# A Minibinder at the Helical Face of a STAS Domain

The target was a STAS domain-containing protein from Gammaproteobacteria. Its binding site was a largely nonpolar helical surface, bordered by loops and a few charged residues.

Target sequence: MAVTTQVSSDEKVITIKVDGRFDFTHQKEFREAYKNHCIPDLLFNVELSGTEYMDSSALGMLLLLKEHADNCKGKVILKQPSEGIIKILDMANFNQLFDIQ

Starting minibinder: HNSREGLSPEARQALEAFFAAESAEEQERAVERLAEEDPELARIVRRVGAREARILKGQGGLSEAQISLLVFVYVFIFLMRNYFDDQ

The binder's fourth helix lay along the target helix running from S56 to E67, while its first helix covered target F24 and T25 in a nearby loop. All complexes described here were computed models, and the binding outcomes were predicted from them rather than measured. Each mutant was compared with the reference, the best design so far, which was initially the starting sequence.

## The central helix and its flanking loops

The swaps F76S and D86W together were predicted to diminish binding. Binder F76, on the fourth helix, had rested against target F24, Q27, S57, G60 and M61, whereas serine reached only S57. Binder M80 picked up target G60 and M61, but probably could not replace the ring. In the binder's tail, D86 had only grazed target R31, and tryptophan found no lasting partner.

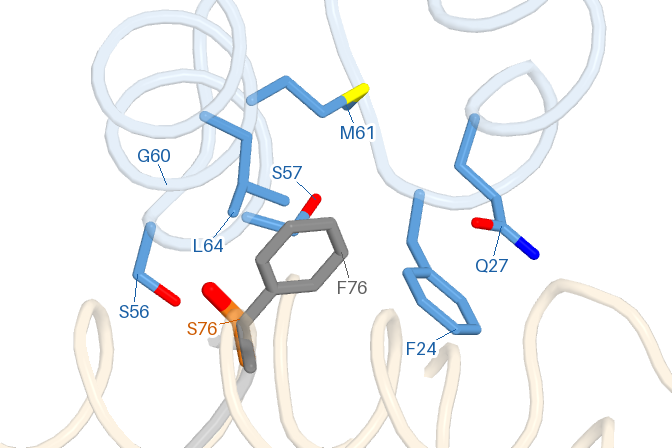
F76S is shown with the old side chain in gray, the new one in orange, and target residues including F24, S57 and G60 in blue. Dashes in these pictures mark polar contacts in a single prediction; the text counts only contacts that most of the models share.

Pairing F19N with V73Y was predicted to be severely damaging. On the binder's first helix, F19 had contacted target F24 and S57, while V73 on the fourth had met target S56 and L59. The mutant could not be placed reliably. Lost nonpolar cover at one position, crowding at the other, or both may have been responsible.

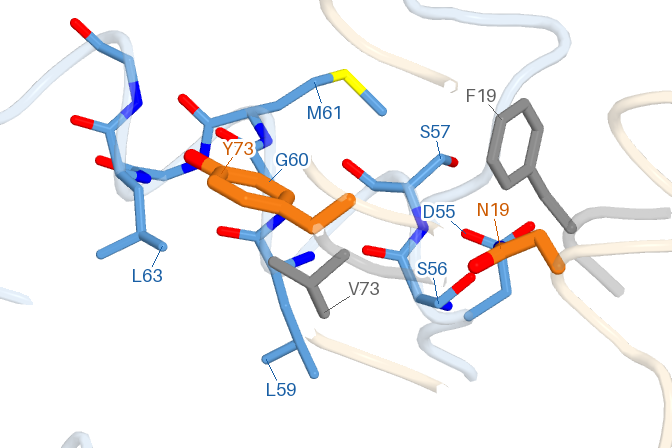
F19N and V73Y are overlaid on the reference pose near target S56, S57 and L59.

A mutant carrying E5Y and I77K was predicted to diminish binding sharply. Binder E5, in the N-terminal loop, had only brushed target K28, whereas I77 on the fourth helix had covered target G60, L63 and L64. Lysine brought a charge to that nonpolar patch, but without a dependable model of the complex, neither swap could be singled out.

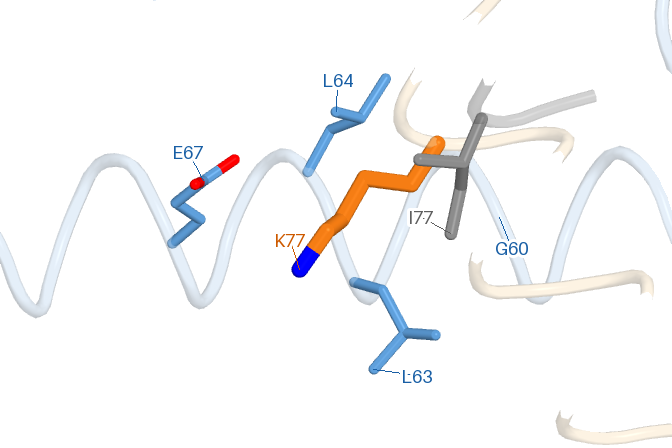
I77K appears beside target G60, L63, L64 and E67.

L15E with I77V was predicted to be highly damaging. Binder L15, on the first helix, had leaned on target F24, a ring poorly suited to a carboxylate neighbor. Valine at binder position 77 offered one carbon fewer to target L63 and L64. The mutant's placement was uncertain, so both explanations remained tentative.

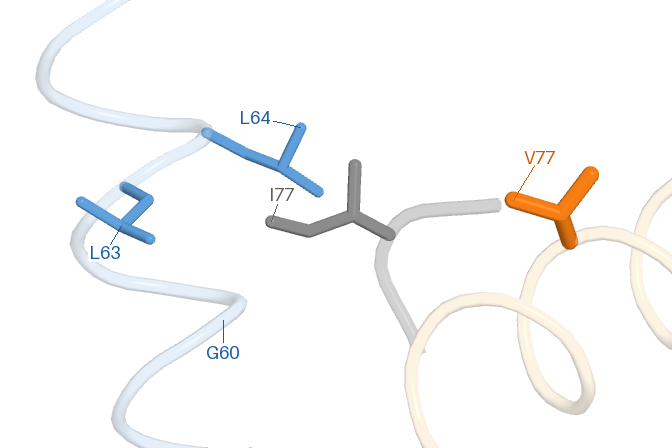
I77V is superimposed on the reference pose by target G60, L63 and L64.

Combining E5R and Q66I was predicted to diminish binding greatly. Binder Q66, early in the fourth helix, had touched target M91 and hydrogen-bonded to its backbone. An isoleucine side chain cannot make that bond, and arginine at binder position 5 might have repelled target K28. No trustworthy arrangement emerged to separate these possibilities.

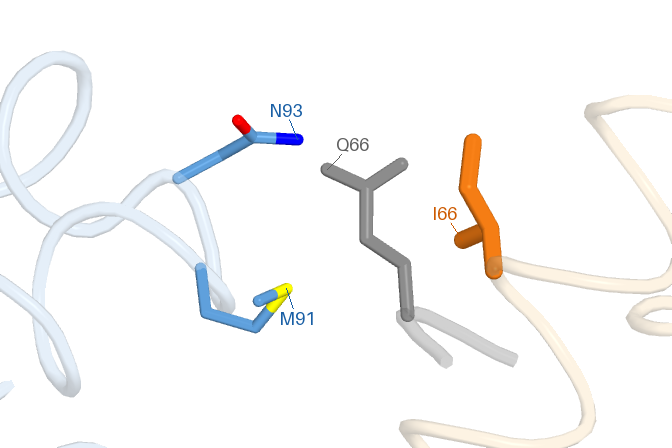
Q66I is laid onto the reference pose next to target M91 and N93.

The single swap F19P was predicted to be severely damaging. Binder F19 had combined contacts to target F24 and S57 with a backbone hydrogen bond to S56. Proline merely skimmed S56, and binder F76 also lost target Q27. The cost probably came from removing the aromatic ring, perhaps compounded by proline's tendency to distort helices.

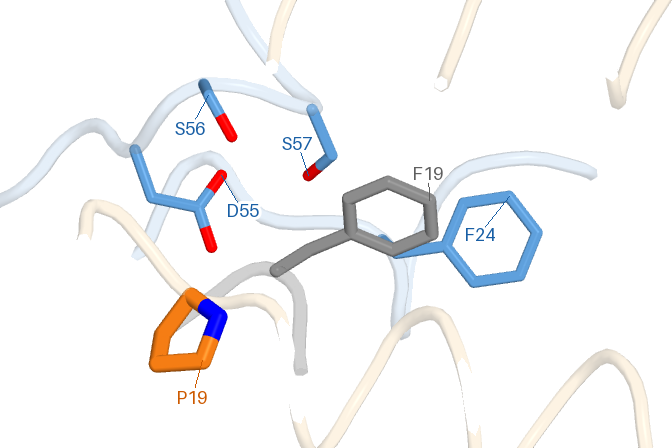
F19P is drawn with target F24, D55, S56 and S57.

## Along target L59, L63 and L64

Together, I77H and M80Y were predicted to diminish binding. Histidine kept target L64 and hydrogen-bonded to E67, but gave up G60 and L63. One turn further along the binder helix, tyrosine touched target R31 and L64 where methionine had touched F24, Q27 and L64. Target F24 gained binder F84 but lost L15, suggesting that the new contacts did not repay the disturbed packing.

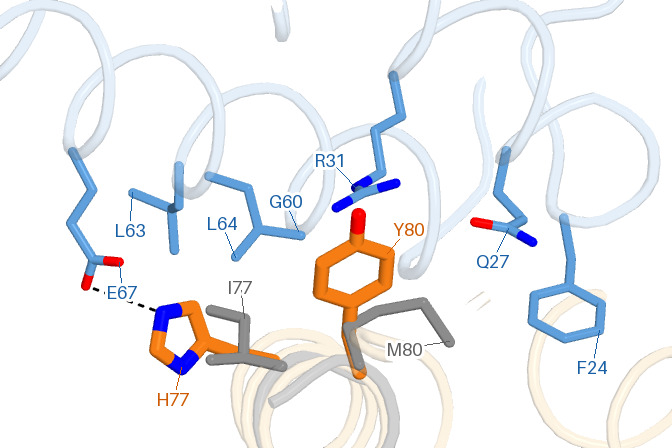
M80Y and I77H are shown among target F24, R31, L64 and E67.

The L15F and V73H mutant was predicted to diminish binding steeply. Both swaps put rings in place of aliphatic side chains, the first facing target F24 and the second target S56 and L59. Crowding was a plausible cause, although the modelled complex was too uncertain to show it.

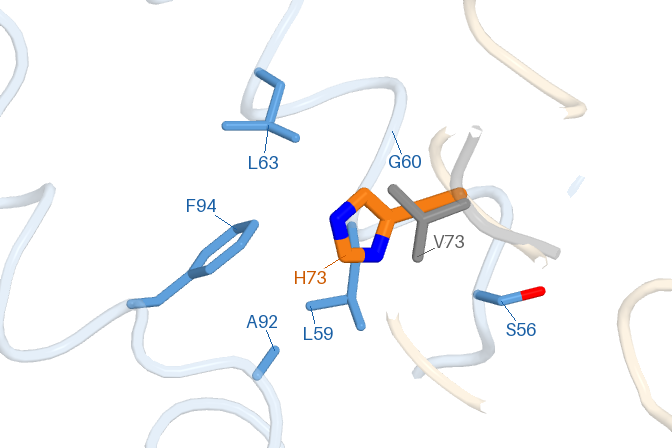
V73H appears with target S56, L59, G60 and L63.

F19Y combined with M80Y was predicted to be very damaging. Binder F19 and M80 had both bordered target F24. Each tyrosine added bulk and a hydroxyl that may have lacked a partner there, but no reliable binding geometry was obtained.

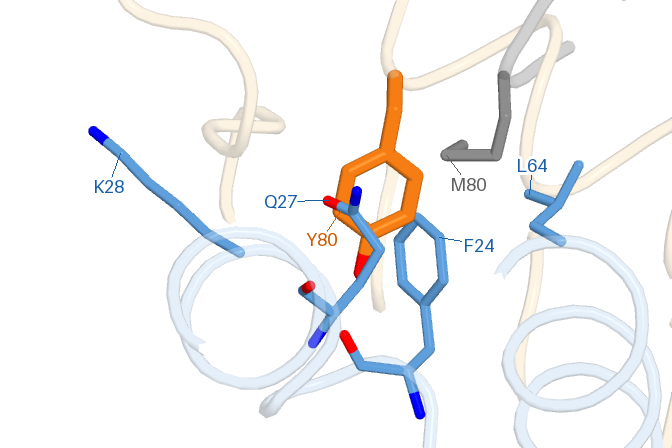
M80Y is overlaid on the reference pose near target F24, Q27 and L64.

Q66I alongside M80N was predicted to diminish binding drastically. The first swap removed the side chain that had bonded to the backbone of target M91. The second left a short polar group where methionine had spanned target F24, Q27 and L64. Both ends of the helix may have lost their hold, though the new contacts could not be assigned.

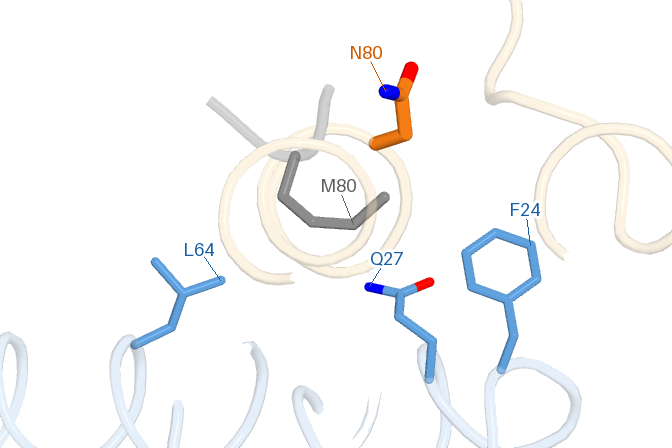
M80N is set on the reference pose beside target F24, Q27 and L64.

I77R alone was predicted to be tolerated, with little change in binding, and was not kept. Arginine retained target L64 but released G60 and L63, and binder E16 lost target T25. Binder V73 and Y74 took up target L63, which may have compensated. Isoleucine thus appeared dispensable here, casting some suspicion on the swaps previously paired with changes at this position.

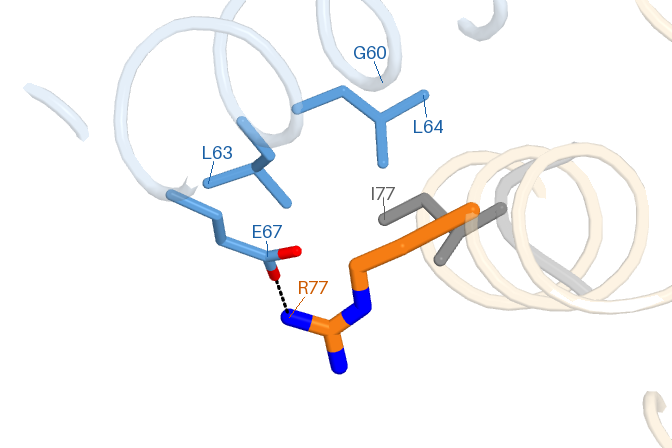
I77R is shown against target G60, L63, L64 and E67.

## Around target F24

The swap R4L was predicted to boost binding, and this mutant became the reference. In the binder's N-terminal loop, arginine had made no persistent contact, whereas leucine settled against target F24. It probably helped by shielding more of that ring from water, extending the cover supplied by the two binder helices.

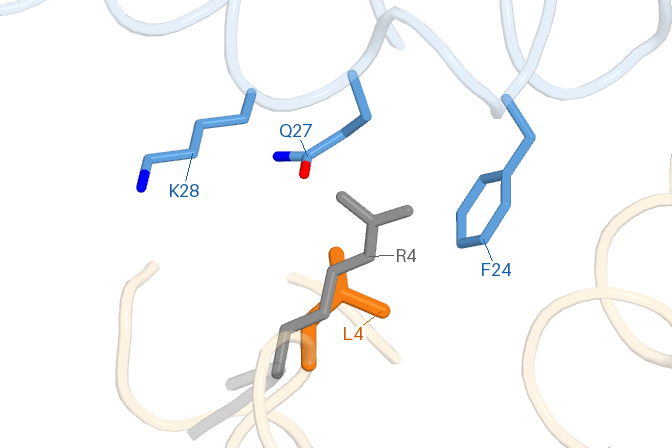
R4L is drawn near target F24, Q27 and K28.

Added to R4L, E16R and L62I were predicted to be strongly damaging. Binder E16, on the first helix, had lain against target F24 and T25, while binder L62, in a loop, had scarcely reached target N93. The charge reversal seemed the likelier cause, but it was not tested alone and the mutant's position was unresolved.

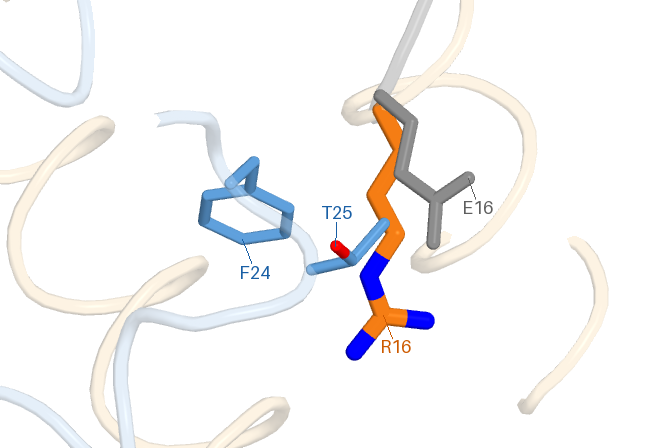
E16R is superimposed on the reference pose by target F24 and T25.

F76I with D86L was predicted to diminish binding severely. Isoleucine met only target S56 and S57, leaving F24, Q27, G60 and M61 without the binder's ring. Leucine in the tail lost the backbone hydrogen bond that binder D86 had made to target R31 in this reference. Despite some gains elsewhere, binder L15 and E16 also parted from target F24. As with serine at position 76, the smaller side chain probably could not span the site.

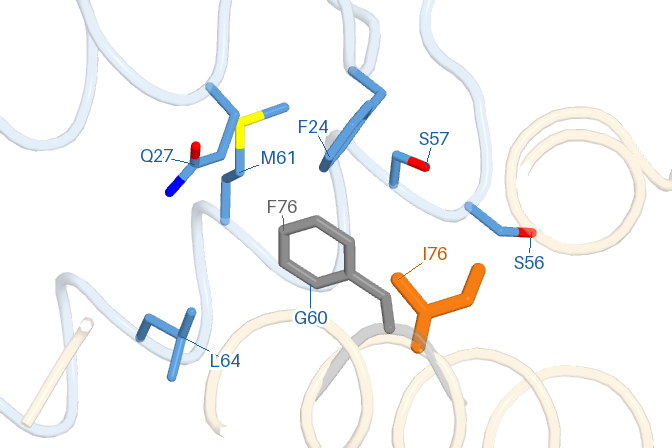
F76I appears among target F24, Q27, S56, S57, G60 and M61.

## From target S56 to E67

F72R and I77R together were predicted to be advantageous, and both joined R4L in the reference. On the fourth helix, binder F72 had rested on target S56 and I77 on target G60, L63 and L64, but the arginines made only glancing contacts. Elsewhere, binder R12 reached target F24, binder Y74 met target L63, and binder Q87 hydrogen-bonded to target Q27, although a salt bridge from binder E5 to target K28 disappeared. The earlier neutrality of I77R hinted that F72R or the pairing mattered, but the arginines' own contacts did not explain the gain.

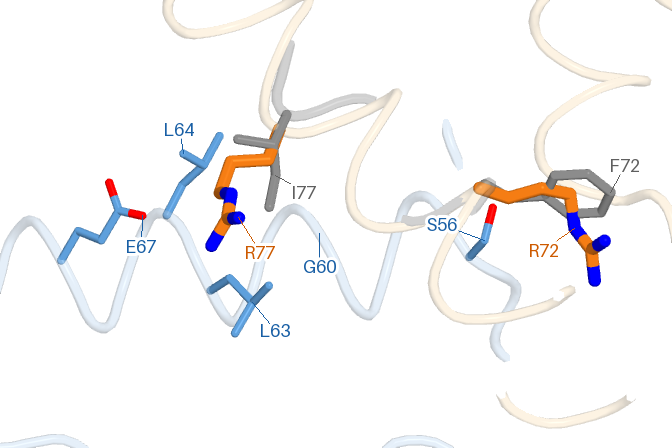
I77R and F72R are shown with target S56, L63, L64 and E67.

L69M and R81N were predicted to be tolerated, leaving the reference unchanged. Both lay on the fourth helix. Methionine kept leucine's contacts with target L59 and M91 and exchanged S56 for A92. Asparagine lost target L64 and replaced the salt bridge to E67 with a hydrogen bond. Each seemingly preserved enough of the original chemistry.

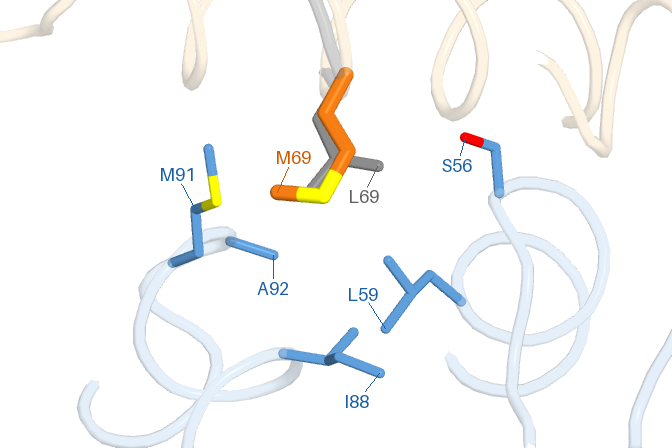
L69M is drawn beside target S56, L59, M91 and A92.

R77H was predicted to be about neutral for binding and was not carried forward. Where arginine had only brushed target L63 and L64, histidine lay against L64 and E67 and hydrogen-bonded to the latter. That bond may simply have replaced equally good bonds to water.

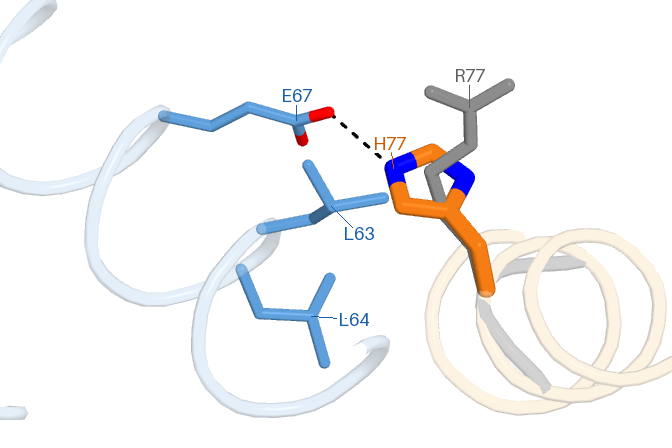
R77H appears next to target L63, L64 and E67.

The pair R12M and V73H was predicted to be highly damaging. Methionine on the first helix maintained arginine's contact with target F24. Histidine kept target S56 and L59 and added L63, but binder E16 lost target F24, and binder Q87 lost its bonds to target Q27 and R31. A polar ring in valine's place may have shifted the interface, consistent with the other mutants at position 73, though none isolated it.

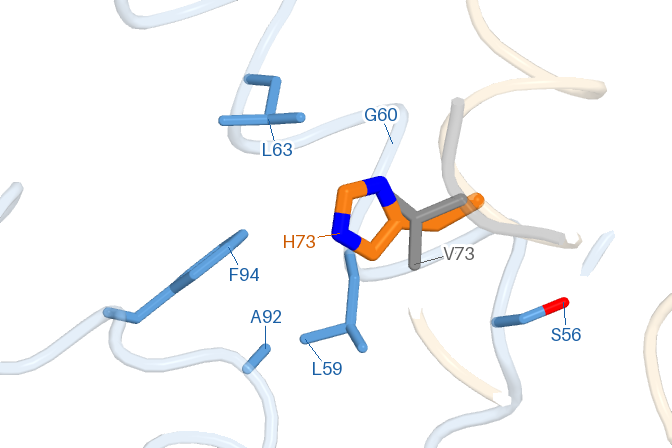
V73H is shown among target S56, L59, L63 and A92.

## The interface as a whole

The best design carried R4L, F72R and I77R, which together were predicted to boost binding greatly over the start.

Its sequence: HNSLEGLSPEARQALEAFFAAESAEEQERAVERLAEEDPELARIVRRVGAREARILKGQGGLSEAQISLLVRVYVFRFLMRNYFDDQ

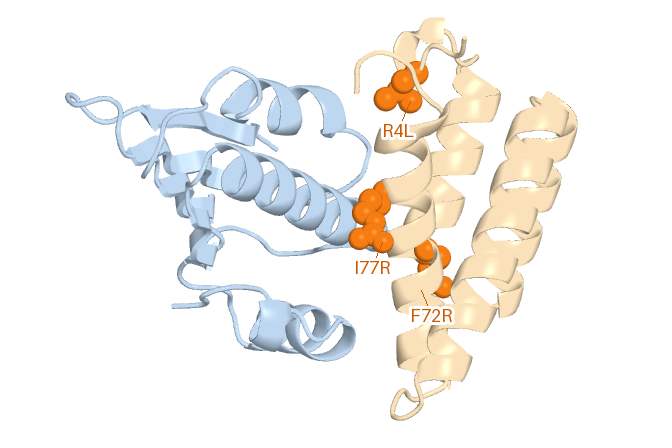
The whole complex shows the target in pale blue and the binder in pale orange, with the side chains changed by R4L, F72R and I77R as orange spheres.

The predictions favored a binder that surrounded target F24 with nonpolar surface, using leucines at positions 4 and 15, phenylalanines at 19 and 76, and methionine at 80. Along the target helix, they favored compact valine at binder position 73 and leucine or methionine at 69. The preferred designs also kept binder E16 beside target F24, binder Q66 bonded to the backbone of target M91, and a polar partner for target E67 at binder position 81. Binder position 77 accepted isoleucine, arginine or histidine, and 72 needed no aromatic ring.

The clearest thing to avoid was proline at binder position 19. On the less direct evidence of paired swaps, the predictions also disfavored shrinking F76, placing rings at 73 or 80, and exchanging Q66 for isoleucine.